The target is a Sel1 repeat family protein from Nitrospiraceae, possibly a single domain of it: MPQDYVQARQWYEKAAIQGDESAQYNLGLLYANGWGVPQDYVQARQWFEKAAVQRDAKAQHSLGLLYAKGQGVSQDFVQAYMWYSLAIANGEKEGAIIRDALVKRMTPAQIAEAQKRAREWKPKTNAQRPTP

The starting binder is a 120-residue nanobody: QVQLQESGGGLVQAGGSLRLSCAASGSLFNLLYMDWDRQAPGKQRELVATILIYDVTKYADSVKGRFTISRDNAKNTVYLQMNSLKPEDTAVYYCNAGILVGGSRRKQYWGQGTQVTVSS

The predicted pose of the binder on its target:
Amino acid sequence: MPQDYVQARQWYEKAAIQGDESAQYNLGLLYANGWGVPQDYVQARQWFEKAAVQRDAKAQHSLGLLYAKGQGVSQDFVQAYMWYSLAIANGEKEGAIIRDALVKRMTPAQIAEAQKRAREWKPKTNAQRPTP
Amino acid sequence: QVQLQESGGGLVQAGGSLRLSCAASGSLFNLLYMDWDRQAPGKQRELVATILIYDVTKYADSVKGRFTISRDNAKNTVYLQMNSLKPEDTAVYYCNAGILVGGSRRKQYWGQGTQVTVSS
């Protein structure tokens, strides 16, 4: 196991605990791939979620991958599509290729529900808006 | 880091078949695609076949109906079944993989290539 992954994990952990979304995403990748740590999709999901709620597009995409594959969570194409859509909106534009491929595995009802969740996800975050 | 290794190339008579393999070392969790490309002497590299994460496939027109790309996720291996081979299929065949990294960027990983020679 390369020593640079172990050192990278230690640095990412310090920053991730302090809320750095890039570090949270990268720590999630280390767990998802088993680089410098034993592979652990539950840990990967937890770190990706922390970054995803901070609108990190890479983490949102990776969370979509976990739902599409059923790794660390039960497989859920509706959730996968939602997270891919949010990631695309936040800059992960090449994720559209993956989302379009997923559509071939989904019913129209599932697609409509996923699109609805993507729209409502933003309003639920904005419903806790700063009030004057 | 990911390394890709092609195998299965060789010399075959026209009309024959070959099966290429591309083994990936390590896990590619955020894999976008894996491709087979080829490059004949004096020609530009061209895309031959693509497989996406959900086994969605695409093919160059020149190989449709003759070549099949497939994947064995348990072995981290992608295959190219090449049937009804023609002399114009003679080329070095390259495996490559793309992943999403940072925003809208991708990284590509390339194998070293395997020679396919089709004699008339």

The site is mostly helical, with hydrophobic target residues such as L29, L65 and I98 among charged ones such as K69 and E94, plus loop residues W35, G91 and E92. Numbering is sequential along each chain, with no antibody scheme. All structures and effects on binding here were computed, and none was measured. Each trial was compared with the best design so far, the reference.

## Trial 1: position 29

Per the model, F to I at position 29, in CDR1, probably lowered affinity. Neither the starting nanobody nor the mutant could be placed reliably on the target, so contacts cannot explain the drop. F29 stayed.

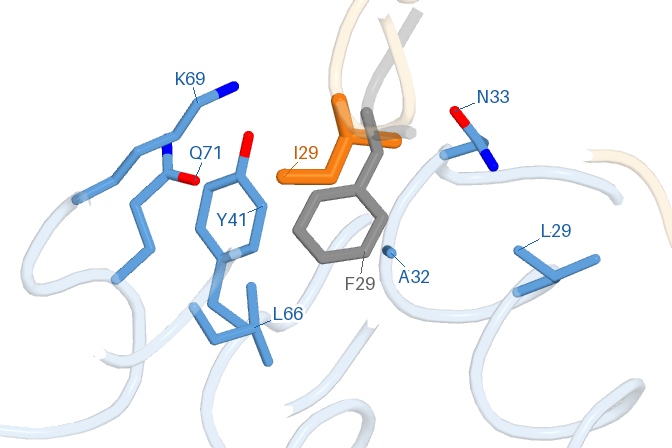
F to I at position 29 near target L29, A32, Y41 and L66, with the old side chain gray, the new one orange and target residues blue. Here and below, any dashes link polar atoms that lie close in one sampled model; the discussion ignores those that don't recur across predictions.

## Trial 2: position 102

With G to L at position 102, in CDR3, predicted binding was about unchanged. The leucine lay against target Y25 and K58, whereas the reference had no settled pose. That contact brought no clear benefit, and the mutation was dropped.

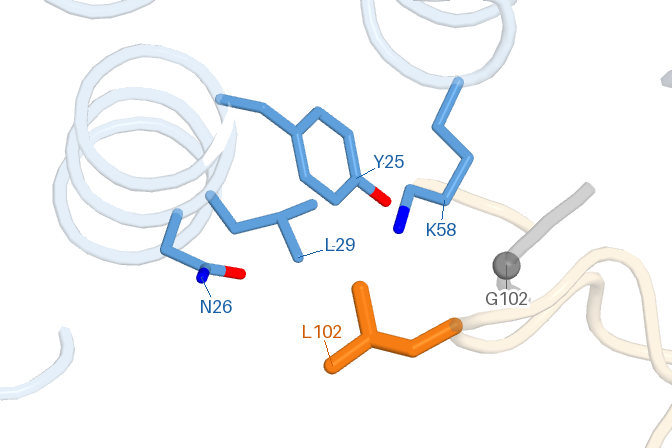
G to L at position 102, with target Y25, N26, L29 and K58.

## Trial 3: position 30

Introducing N to M at position 30, in CDR1, gave a large improvement in predicted binding. The nanobody went from an uncertain placement to one with M30 resting on target H61. Methionine is flexible and nonpolar, so it may fit against the histidine ring without asparagine's cost of burying a polar amide. This became the reference.

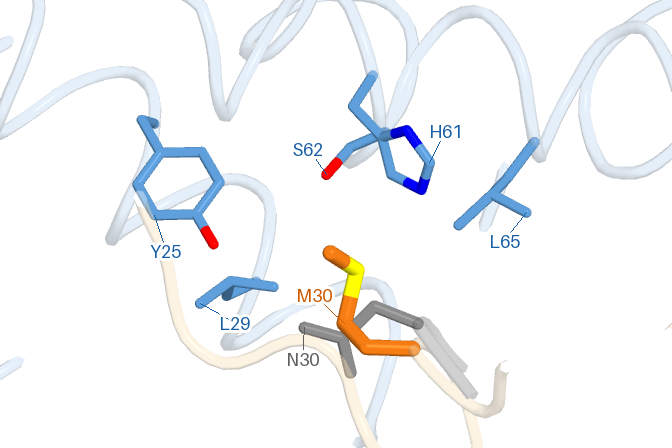
N to M at position 30, with target Y25, L29, H61, S62 and L65.

## Trial 4: positions 98 and 104

The computed effect of G to A at position 98 together with S to G at position 104, both in CDR3, was positive. Position 98 had no stable target contact before or after. S104 had only grazed target G91, K93 and E94, whereas G104 hydrogen bonded through its backbone to the G91 backbone and to E92. Binder Y33 also gained packing on target I97.

Glycine may let the two loops approach closely, but neither mutation was tested alone. Both were carried forward.

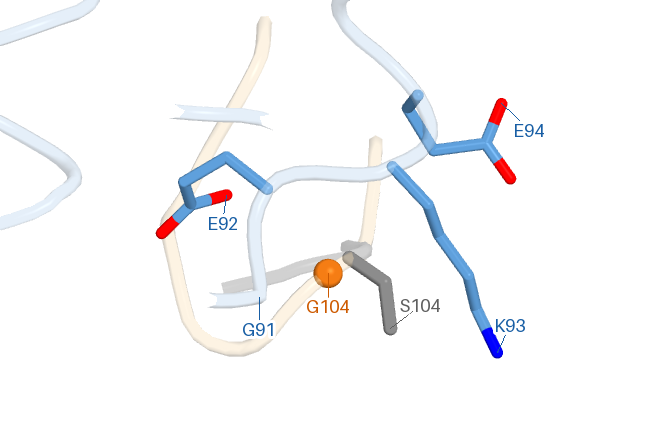
S to G at position 104, with target G91, E92, K93 and E94.

## Trial 5: position 29

The binder with F to D at position 29 was predicted to fall far short of the reference. F29 had been nestled among target L29, A32, Y41, F48, S62, L65 and L66, and with aspartate no reliable pose remained. A carboxylate is costly to strip of water, and probably could not replace a ring in this largely hydrophobic pocket. F29 was retained.

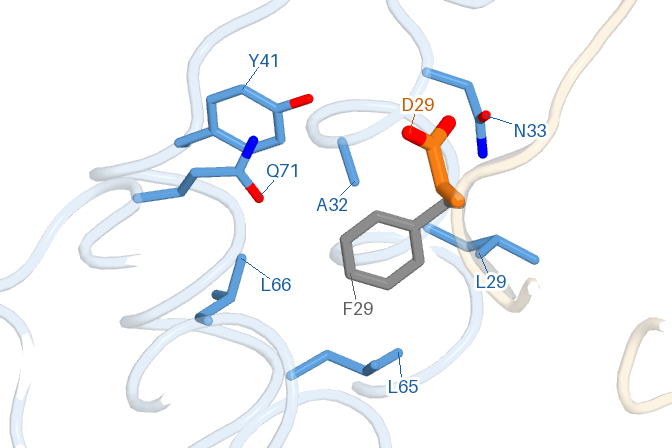
F to D at position 29, laid onto the earlier design's pose, with target L29, A32, Y41, L65 and L66.

## Trial 6: positions 29 and 104

Per the model, F to G at position 29 plus G to W at position 104 probably weakened affinity greatly. The pose became uncertain, taking with it F29's pocket contacts and G104's hydrogen bonds to target G91 and E92. Glycine would leave the pocket empty and tryptophan could crowd the target loop, so either might be responsible. Neither was kept.

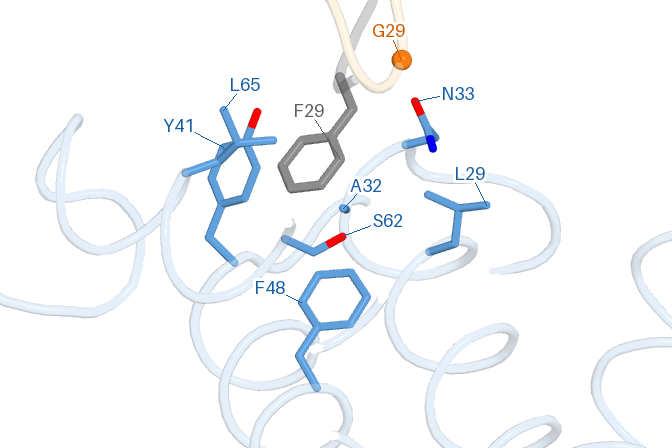
F to G at position 29, laid onto the earlier design's pose, with target L29, A32, Y41, F48 and L65.

## Trial 7: position 56

When V to W at position 56 was applied in CDR2, modelled binding weakened. Valine had touched target A101 and K104, while tryptophan reached only K104. The large ring presumably could not sit as close to the helix at A101, so V56 stayed.

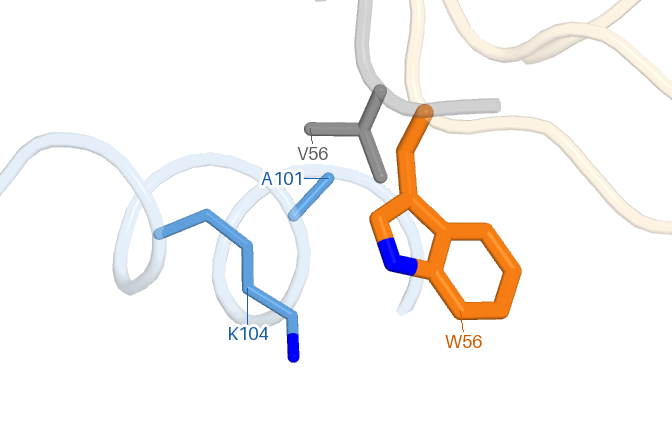
V to W at position 56, with target A101 and K104.

## Trial 8: position 102

Introducing G to N at position 102 brought a decline in predicted binding. Glycine had brushed target K58 and E92, and asparagine brushed only K58. Binder G103 and G104 both lost their backbone hydrogen bonds to E92, while G104 gained one to the target E94 backbone and binder L100 packed against E92.

The loop seems to have shifted unfavorably. Since leucine was tolerated here on an earlier design, size alone is an unlikely explanation. G102 remained.

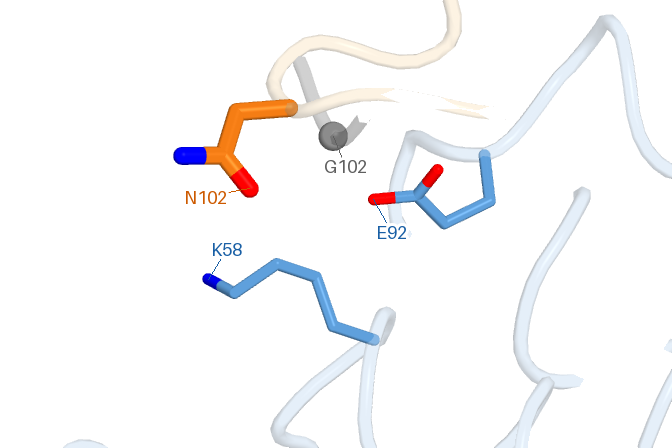
G to N at position 102, with target K58 and E92.

## Trial 9: position 29

The predicted effect of F to Y at position 29 was negative. Tyrosine kept most of the pocket contacts and hydrogen bonded to the backbone of target S62, but lost target Y41. Binder L100 gained contact with target E92.

The new bond may not have repaid the cost of accommodating a hydroxyl. Together with the earlier substitutions, this suggested a pocket suited to a plain aromatic ring, and F29 was kept.

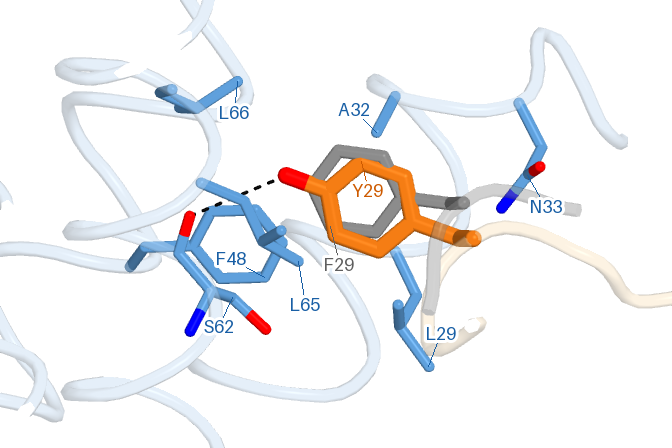
F to Y at position 29, with target L29, A32, F48, S62, L65 and L66.

## Trial 10: position 54

The binder with Y to V at position 54, in CDR2, was predicted to outbind the reference. Tyrosine had contacted target A68, I98, A101 and L102 and hydrogen bonded to Y84. Valine kept only I98 and L102, adding a hydrogen bond from its backbone to target R105.

Its neighbors gained, however: binder L52 now packed against target I98, and binder I53 against L65 and K69. The smaller side chain probably let CDR2 as a whole settle closer. This became the reference.

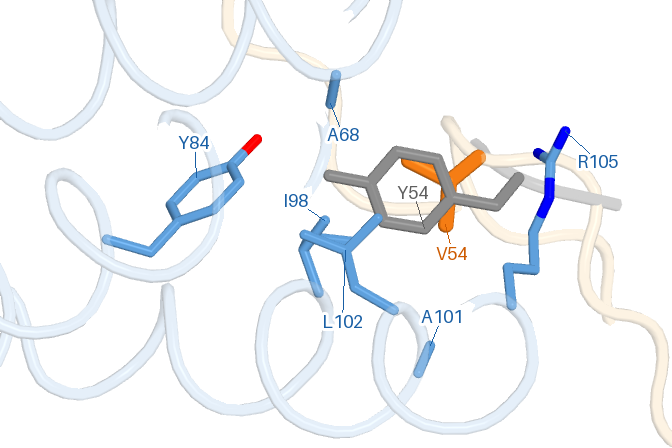
Y to V at position 54, with target A68, Y84, I98, A101, L102 and R105.

## Trial 11: positions 33 and 104

According to the model, Y to F at position 33, in CDR1, with G to R at position 104 probably reduced affinity. F33 lay on target I97 just as tyrosine had. R104 lost glycine's hydrogen bonds to target G91 and E92 and pressed against target K93, bringing two positive charges together. That makes arginine the likelier cause, though it was not isolated. Both were discarded.

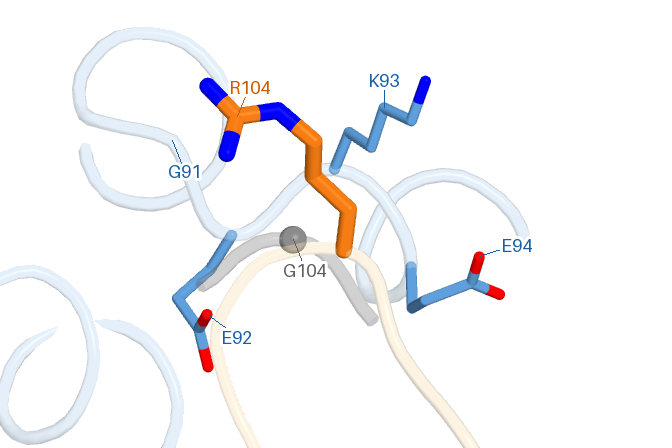
G to R at position 104, with target G91, E92, K93 and E94.

## Trial 12: positions 33 and 101

With Y to F at position 33 and V to I at position 101, in CDR3, modelled binding stayed about the same. Either ring at 33 rested on target I97, and neither residue at 101 made a lasting contact. Unless the effects cancelled, the hydroxyl of Y33 mattered little, which adds to the suspicion on R104 in trial 11. The reference was unchanged.

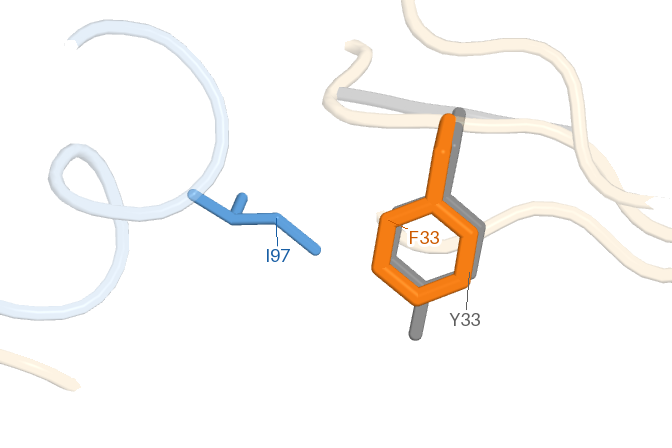
Y to F at position 33, with target I97.

## Trial 13: position 30

Introducing M to Y at position 30 led to poorer predicted binding. Tyrosine kept methionine's contact with target H61, added packing on target Y25 and L29, and hydrogen bonded to Y25 and S62. Binder V56 and R106 gained contacts with target R105 and I97, respectively, and binder R71 no longer sat near the like charge of target K69.

These changes look favorable and do not explain the result. M30 stayed.

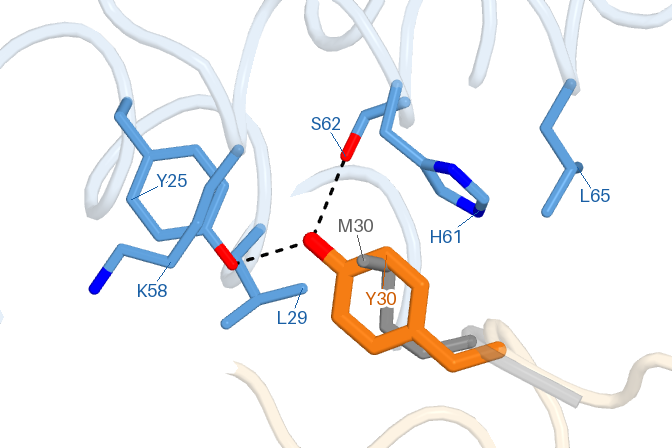
M to Y at position 30, with target Y25, L29, H61, S62 and L65.

## Trial 14: position 53

The computed effect of I to Y at position 53, in CDR2, was strongly negative. Isoleucine had touched target L65, K69 and I98. Tyrosine lost I98, while forming a backbone hydrogen bond to K69 and another hydrogen bond to target Q71. Binder D55 gained a salt bridge with K69, and binder L100 met target E92.

The polar gains apparently could not replace a compact hydrophobic fit, and I53 was retained.

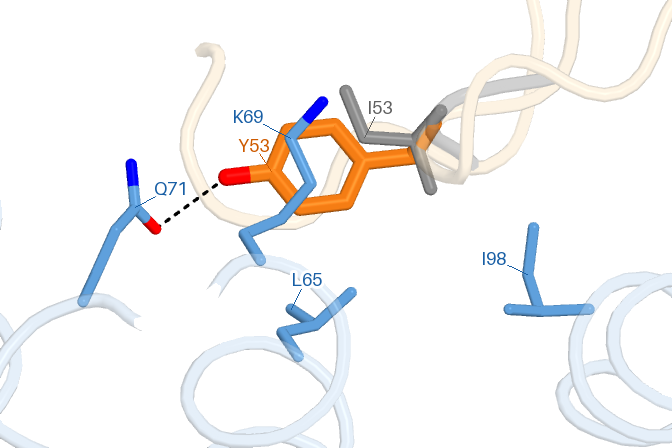
I to Y at position 53, with target L65, K69, Q71 and I98.

## Trial 15: position 53

The binder with I to Q at position 53 was predicted to underperform the reference. Glutamine kept target L65 and I98 and hydrogen bonded to H61, but stopped packing on K69. Binder S27 gained a hydrogen bond to target N33, binder L32 touched target E94, and binder D55 paired with K69.

Meanwhile, binder F29 lost target Y41 and binder Y33 lost target I97. Like tyrosine, glutamine seemed to trade useful nonpolar packing for polar contacts, and it was not kept.

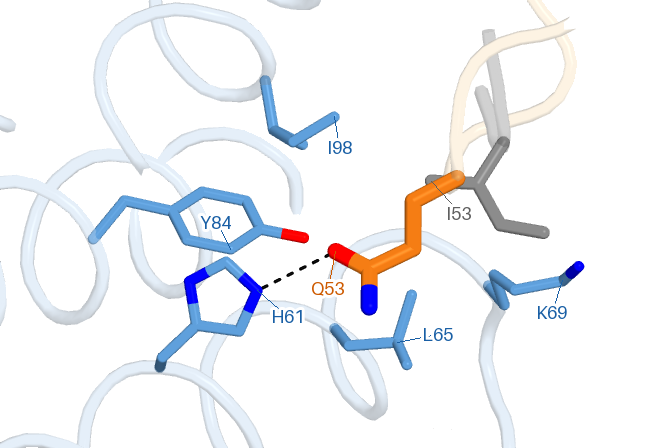
I to Q at position 53, with target H61, L65, K69, Y84 and I98.

## What this target wants

The best design came from trial 10 and carried N to M at position 30, Y to V at 54, G to A at 98 and S to G at 104. It had a confidently modelled interface and far better predicted binding than the start: QVQLQESGGGLVQAGGSLRLSCAASGSLFMLLYMDWDRQAPGKQRELVATILIVDVTKYADSVKGRFTISRDNAKNTVYLQMNSLKPEDTAVYYCNAAILVGGGRRKQYWGQGTQVTVSS

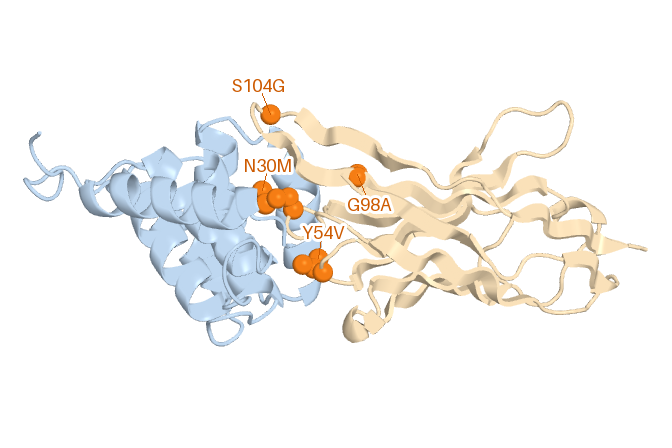
The final complex, with the target pale blue, the binder pale orange and side chains that differ from the start as orange spheres.

In CDR1, the predictions favor phenylalanine at 29, filling the pocket lined by target L29, Y41, F48, L65 and L66, and methionine at 30 against target H61. Either aromatic tried at 33 appears to suit target I97.

In CDR2, they favor compact aliphatic side chains: isoleucine at 53 across target L65, K69 and I98, valine at 54 on I98 and L102, and valine at 56 on A101 and K104.

In CDR3, they favor glycine at 104, whose backbone joins that of G103 in bonding to the target's G91–E92 loop. Binder R106 formed a salt bridge with target E94, though it was never varied.

The predictions argue against charge or a hydroxyl at 29, glutamine at 53, large aromatics at 30, 53, 54 or 56, asparagine at 102, and probably bulk or positive charge at 104. Extra hydrogen bonds repeatedly failed to improve modelled binding when they came at the expense of hydrophobic fit.